The target was a Brucellaceae enzyme resembling RimI, the ribosomal protein S18 acetylase: MNQFVWRKMRDTDVTAVTDVANSVHPDFPEDISVFQDRFDLYPAGCFVLENDNNIVGYGISHPWALDEAPALNSLLEVLPPSASSYYLHDVALSEKARSGGNASKLLKLMVQQAQDDGFDAMALVAVNGSRPFWERQGFSVRDVAALAQKLKSYSDDAHYMVRFLKNI

The starting binder was a nanobody: EVKLVESGGGLVQPGGSLRLSCAASGFTNPIIRMGWYRQTPGKQRDLVADIFRGGSAYYGDSVKGRFTISRDNTKNTVYLQMNSLKPEDTAVYYCAAVEKGKDPETYWGQGTQVTVSS

Predicted complex (target, then binder):
């Protein structure tokens, strides 16, 4: 069977990542500059899924403040000095790459990266009914009053979720 | 008690090199991030370079390609190799460290002067 292989994103992948995003996330459009910005700031948190030399998925993560989330389609421009969480910005898989455990494999890579850089917590905003998947991965909903407006800007079903990591 | 001790500053000609060091002591938890900031009189501290415990590094635009940050986790020491120095790099350079924890604080050194002048 053909294999799907996660690897670190390269600068030359940014266009293909944007194309996958446009296909998978039509309700959450983001400009190519958003993907370039994340890659420039924290390339260690940027991954692509390859199948037959084609990019069929991606994962973007970066340091960020706990209990905060970036606005959709926005540039980070800098990493905050007190970035205490490992924020999962986006995970996207093309239709043919779904149902093979590829999202769980990426999460293992992101957990390892977060632990290597010394983070105690991972965070994300779950949308599109994805909350049960993230709960199975050890994330829990975290109610943050200051995030209420930003979560509504994502969708009515958006949840800010956190997973605390053990590092030994 | 937490202590950050910078060294390696000084006077250098344009195009020269310097290597800064900062030794951290007194931390009870791992240091997840160490970095260098610089400040000229009347201005805010600007990020120069930052490095996470696993070695992921991030640089300010004005120093990218000229400066290299590294760290030795066994000595809790961060280094900044500064090459191709310009007069614009003249500043007080501060070491910063962030301790692992639920309410991370940034700890600062006393600063070391770097002067790039002929």
């Amino acid at each position: 069977m053909n294999q799907f292989v996660w690897r670190k994103m390269r600068d030359t992948d940014v266009t293909a990542v944007t194309d996958v995003a446009n296909s998978v996330h039509p309700d959450f459009p983001e400009d190519i500059s958003v993907f370039q910005d994340r890659f420039d700031l924290y390339p260690a948190g940027c991954f692509v899924l390859e199948n037959d030399n084609n990019i069929v998925g991606y994962g973007i993560s970066h340091p960020w403040a706990l209990d905060e989330a970036p606005a959709l389609n926005s540039l980070l421009e800098v990493l905050p000095p007190s970035a205490s969480s490992y924020y999962l910005h986006d995970v996207a898989l093309s239709e043919k790459a779904r149902s093979g455990g590829n999202a769980s494999k990426l999460l293992k890579l992101m957990v390892q990266q977060a632990q290597d850089d010394g983070f105690d917590a991972m965070a994300l905003v779950a949308v599109n009914g994805s909350r049960p998947f993230w709960e199975r991965q050890g994330f829990s909903v975290r109610d943050v009053a200051a995030l209420a407006q930003k979560l509504k800007s994502y969708s009515d079903d958006a949840h800010y979720m956190v997973r605390f990591l053990k590092n030994i | 008690e937490v202590k950050l001790v910078e060294s390696g500053g000084g006077l250098v000609q344009p195009g020269g090199s310097l290597r800064l060091s900062c030794a951290a002591s007194g931390f009870t938890n791992p240091i997840i991030r160490m970095g260098w900031y610089r400040q000229t009189p009347g201005k805010q501290r600007d990020l120069v370079a930052d490095i996470f415990r696993g070695g992921s590094a991030y640089y300010g635009d004005s120093v990218k390609g000229r400066f290299t940050i590294s760290r030795d986790n066994t000595k809790n020491t961060v280094y900044l190799q500064m090459n191709s120095l310009k007069p614009e790099d003249t500043a007080v350079y501060y070491c910063a460290a962030v301790e692992k924890g639920k309410d991370p604080e940034t700890y600062w050194g006393q600063g070391t002067q770097v002067t790039v002048s002929s």

The site combined helical target residues (L41, Y42, Q113, D116, D117), strand residues P63 and S84, and the loops around P81 and G118 to D120. The nanobody's CDR2 lay against Y42 and D117, its CDR1 reached P81 and G118, and its CDR3 met S84 and D120. Numbering runs sequentially along each chain and follows no antibody scheme. Nothing was assayed; all structures and effects on binding were computed predictions. Each step mutated the parent sequence, meaning the best design up to that point.

## Step 1: T106V

T106, in the binder's CDR3, had no stable contact with the target. What T106V produced was tighter predicted binding, and it was carried forward. The valine only grazed target P81. Exchanging a hydroxyl for a methyl may have suited the nonpolar proline ring, though so light a contact explains little.

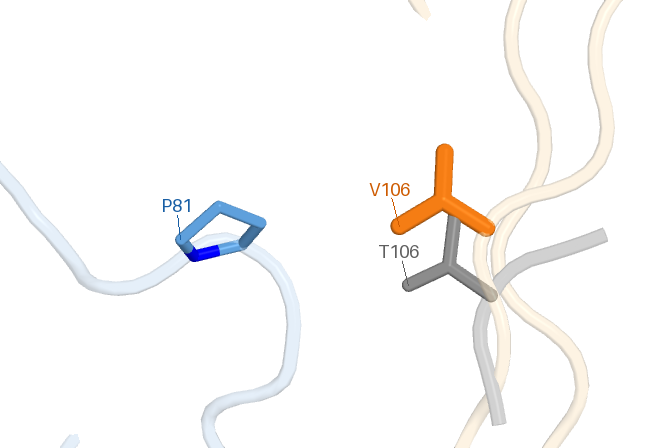
T106V near target P81, with the old side chain gray, the new one orange and target residues blue. Here and below, any dashes link polar atoms that lie close in one sampled model; a bond that most other predictions lack is treated as absent in the text.

## Step 2: G54H

In CDR2, the backbone of G54 hydrogen-bonded to target D117 and to the backbone of D116. The G54H variant's predicted binding was far weaker than that of the parent sequence, so glycine stayed. No reliable binding mode emerged. With the main chains so close, there was probably no room for a histidine ring.

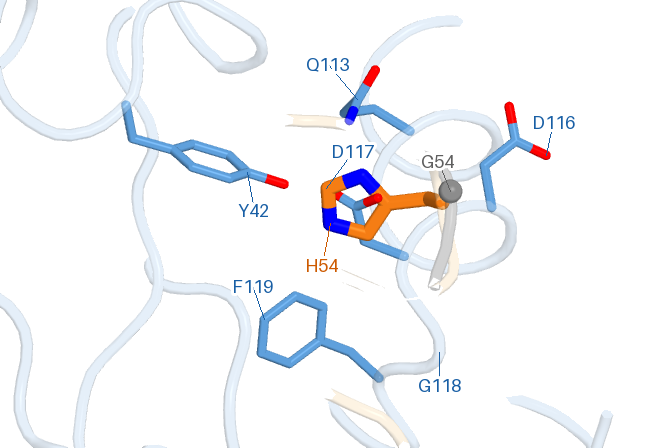
G54H laid onto the parent's pose, with target residues including D116, D117 and G118.

## Step 3: P104N

P104 in CDR3 rested against target S82. With P104N made, binding was predicted to be comparable, and the parent sequence was retained. The asparagine found no lasting partner, while binder Y37 picked up target P81 and V106 picked up S82. These contacts may have offset the loss, or the proline may have contributed little.

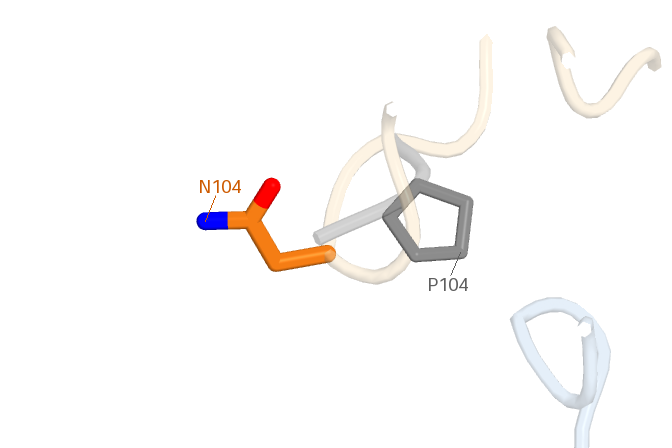
P104N, with the old binder laid onto the new pose and no target residue near enough to draw.

## Step 4: F52Y/S56R/P104Q

Binder F52 sat among target Y42, P63, D117 and F119. S56 touched Y42 and hydrogen-bonded to Q113 and D117, and P104 met S82. Relative to the parent sequence, F52Y/S56R/P104Q greatly weakened the predicted association and was dropped. The variant could not be placed with confidence. A long arginine may not have fitted the serine's niche, but the three effects could not be separated.

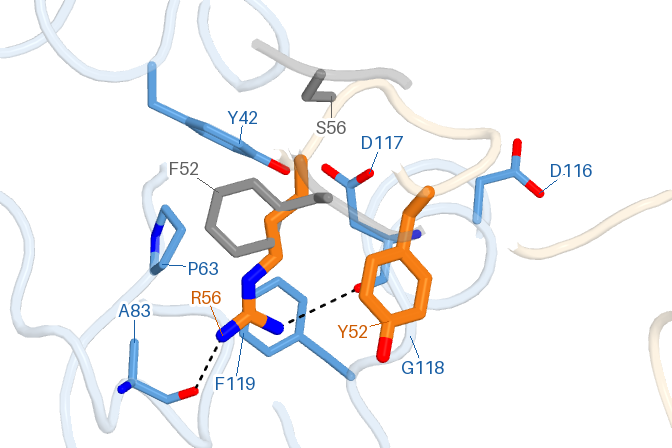
S56R and F52Y, with target residues including Y42, P63, D117 and F119.

## Step 5: S56V

Here S56, the CDR2 partner of target Y42, Q113 and D117, changed alone. S56V produced much weaker predicted binding and was discarded. The complex had no dependable geometry. Valine has a branched side chain that cannot form hydrogen bonds, so the position seemed to need something small and polar, a reading that also fitted the arginine variant.

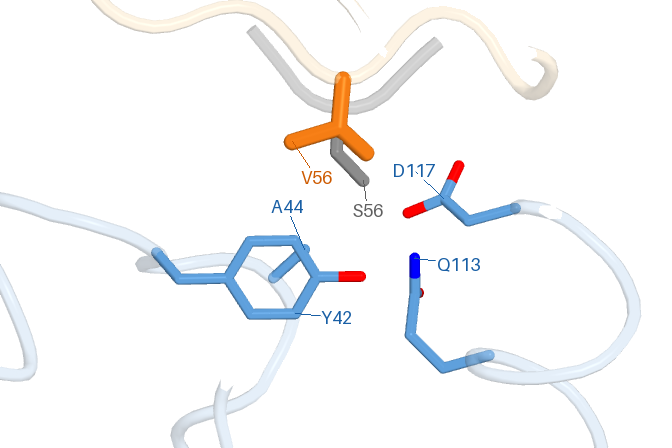
S56V beside target Y42, A44, Q113 and D117.

## Step 6: R53Y

R53 in CDR2 leaned on target D117. The R53Y variant was predicted to bind more strongly than the parent sequence and replaced it. The tyrosine kept D117 and reached target I168, while binder K100 gained contact with N167. The arginine had shown no salt bridge to D117, so trading its charge for a broad, flat ring plausibly improved packing at little cost.

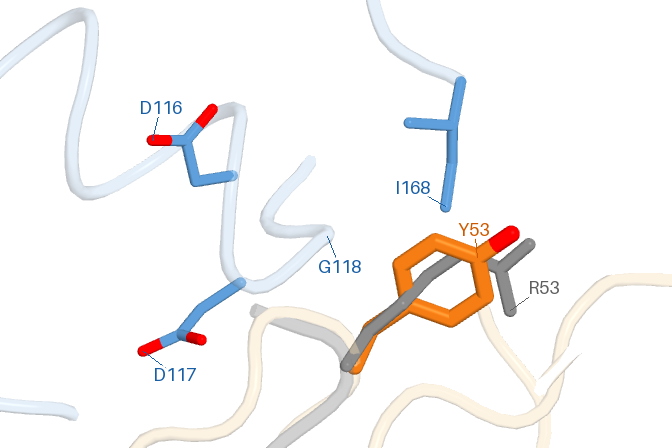
R53Y with target D116, D117, G118 and I168.

## Step 7: F52Y/K100Q

Binder F52 contacted target Y42, P63, D117 and F119. K100 in CDR3 formed a salt bridge with target D120, touched N167 and hydrogen-bonded to the G118 backbone. With F52Y/K100Q made, binding was expected to be better, and both mutations were kept.

Y52 gave up Y42 but hydrogen-bonded to the backbone of target A83, and Q100 preserved the lysine's contacts apart from the salt bridge. Elsewhere, the backbones of binder Y53 and G55 gained hydrogen bonds to D117, I32 reached S84, and R33 lost a hydrogen bond to the P80 backbone. Neither mutation could be credited alone, but the salt bridge appeared dispensable, and F52Y now looked a less likely culprit in step 4.

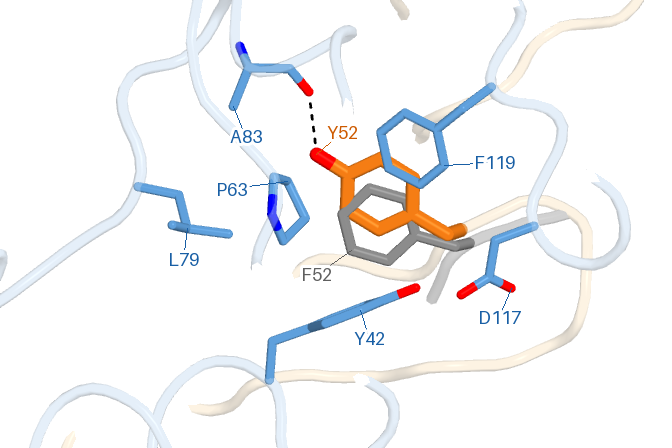
F52Y among target Y42, P63, L79, A83, D117 and F119.

## Step 8: R33F/V98S/P104G

R33 in CDR1 lay against target P81 and hydrogen-bonded to its backbone. In CDR3, V98 only brushed P81, S82 and S84, and P104 skimmed S82. Relative to the parent sequence, R33F/V98S/P104G strengthened the modelled association, and all three were carried forward.

F33 now covered P81, S98 hydrogen-bonded to that proline's backbone, and G104 remained peripheral. Binder Y52 regained Y42 and Y53 met G118, while the I32 contact with S84 and the G55 bond to D117 disappeared. The arginine's two jobs may have been divided between better suited residues, an aromatic for the proline ring and a serine for its backbone, although no variant isolated either.

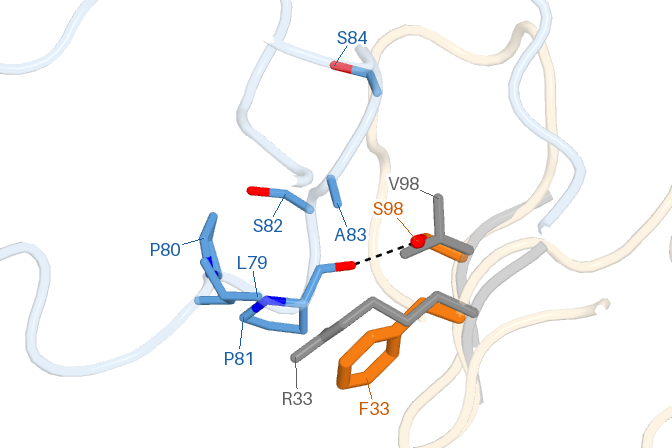
R33F and V98S along the target segment from L79 to S84.

## Step 9: G101A

G101 in CDR3 made only glancing contact with target D120. What G101A produced was far weaker predicted binding, and it was rejected. The alanine's backbone hydrogen-bonded to D120, but binder Y52, Y53 and Y58 lost contact with target Y42, G118 and D40, respectively. The added methyl may have reshaped CDR3 and shifted CDR2 on the target, outweighing the local gain.

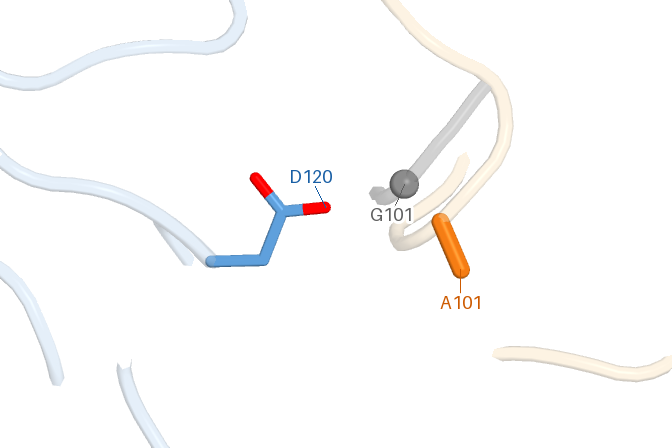
G101A next to target D120.

## Step 10: Y53F/G54L/D103P

Binder Y53 lay over target D117 and G118, with a main-chain hydrogen bond to D117. G54 bonded to D116 and D117, and D103 in CDR3 just reached S84. Predicted binding of the Y53F/G54L/D103P variant was far weaker than that of the parent sequence, which stood. No convincing complex was found. Given step 2, the leucine at 54 was the natural suspect, though the other mutations could have contributed.

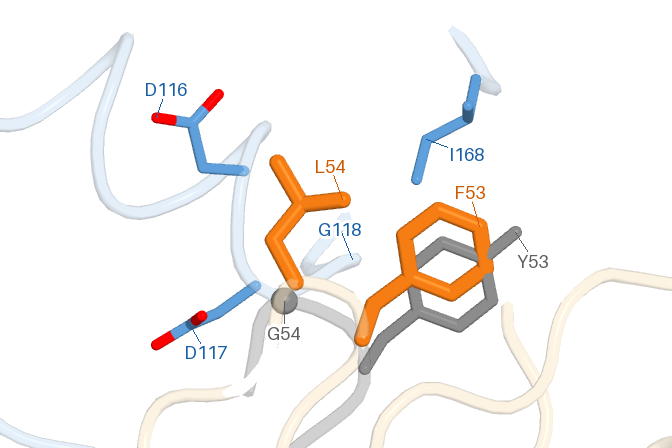
Y53F and G54L with target D116, D117, G118 and I168.

## Step 11: I32P

I32 in CDR1 nestled against target G118 and F119. With I32P made, binding was predicted to be poorer, so isoleucine stayed. Proline kept both contacts, but binder S56 lost its hydrogen bond to target Q113. Its constrained backbone may have distorted CDR1 enough to disturb the neighbouring loop.

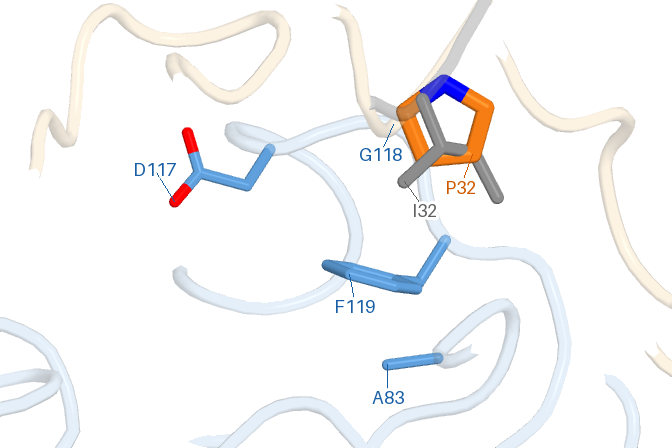
I32P near target A83, D117, G118 and F119.

## Step 12: F33W/Y52L/G55R

Binder F33 covered target P81, Y52 sat among Y42, P63, D117 and F119, and G55 grazed D117. Relative to the parent sequence, F33W/Y52L/G55R sharply weakened the predicted association and was set aside. The pose was too uncertain to read contacts from. Losing the aromatic ring at 52 or adding bulk at 33 or 55 could each have been responsible.

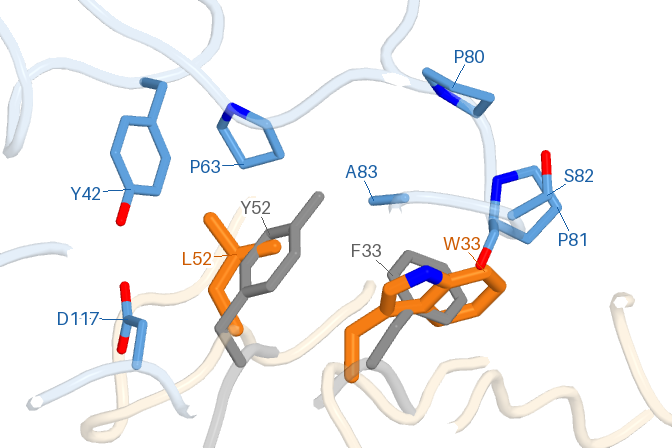
Y52L and F33W laid onto the parent's pose, with target residues including Y42, P63, P81 and D117.

## Step 13: I32W

Binder I32, in contact with target G118 and F119, became tryptophan. I32W produced much weaker computed binding and was not kept. The larger ring added target A83 and S84, while binder Q100 reached I168 and G101 bonded to D120. However, S98 lost its hydrogen bond to P81, Y53 left G118, and Q100 no longer rested on D120. The bulk probably displaced the binder from contacts worth more than those it gained.

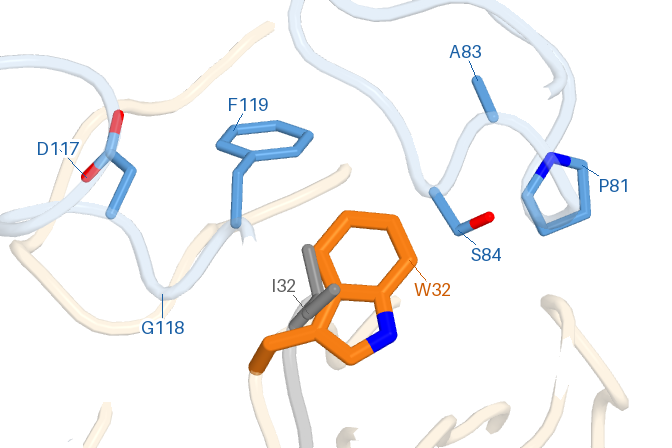
I32W with target residues including A83, S84, G118 and F119.

## Step 14: I32N

The same isoleucine, against target G118 and F119, was exchanged for a polar residue of similar size. The I32N variant was predicted to bind far more weakly than the parent sequence and was dropped. Asparagine held G118 but lost F119, and binder Y53 slipped off G118. Taken with proline and tryptophan, this suggested a need for a medium-sized hydrophobic residue with an ordinary backbone.

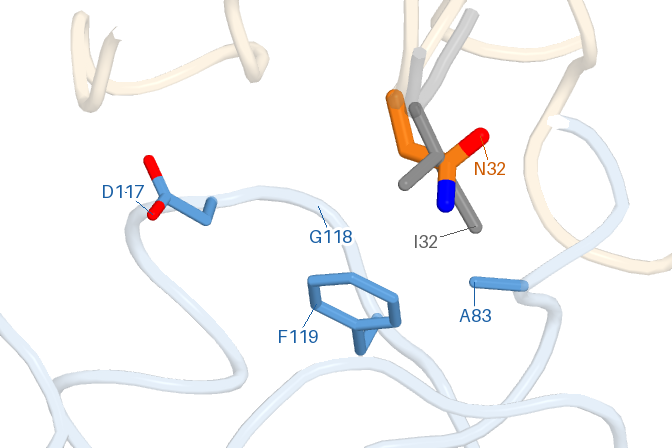
I32N beside target A83, D117, G118 and F119.

## Step 15: G101E

Binder G101 lay at the edge of target D120. With G101E made, binding was expected to be far poorer, and the parent sequence was retained. No trustworthy placement emerged. Repulsion between the carboxylates was possible, but neutral alanine had also fared badly, so the simpler inference was that the loop needed glycine's small size or flexibility.

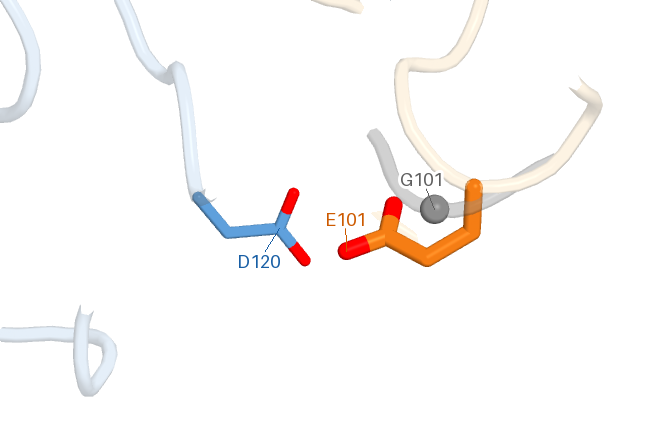
G101E laid onto the parent's pose, near target D120.

## The best design and what the target wants

The best design came from step 8 and carried R33F/F52Y/R53Y/V98S/K100Q/P104G/T106V. Its interface was modelled with confidence, and its predicted binding was far better than that of the starting nanobody.

Its sequence was: EVKLVESGGGLVQPGGSLRLSCAASGFTNPIIFMGWYRQTPGKQRDLVADIYYGGSAYYGDSVKGRFTISRDNTKNTVYLQMNSLKPEDTAVYYCAASEQGKDGEVYWGQGTQVTVSS

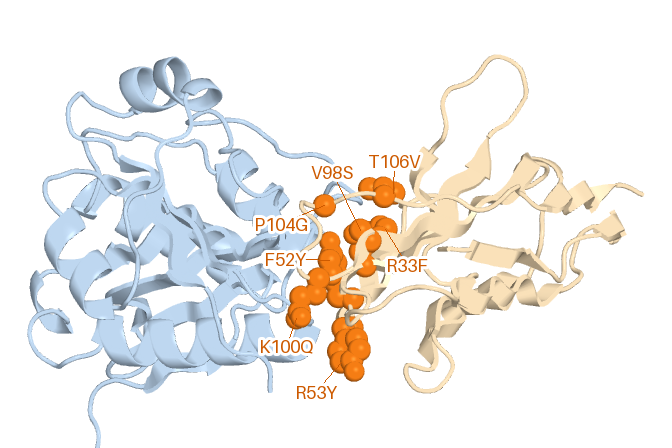
The final complex, with the target pale blue, the binder pale orange and the side chains that differ from the start as orange spheres.

The predictions favored a CDR2 held closely against target D116 and D117 by backbone hydrogen bonds from binder positions 53 and 54, with tyrosine at 53 and glycine at 54. Alongside these, they favored an aromatic residue at 52 among target Y42, P63 and F119, and a serine at 56 to bond with Q113 and D117. Binder Y58, never varied, covered target D40 and L41.

Around target P81, the preferred design offered nonpolar surface from F33, V106 and framework Y37, with S98 bonding to the target backbone. Along target G118 to D120, it used a medium-sized hydrophobic residue at 32 and a hydrogen-bonding side chain at 100 that needed no charge.

The predictions argued against replacing the binder's glycines at 54 and 101, exchanging the serine at 56 for something bulkier or nonpolar, and putting a bulky, polar or backbone-constraining residue at 32. New contacts were no guarantee of better predicted binding when established ones were lost elsewhere.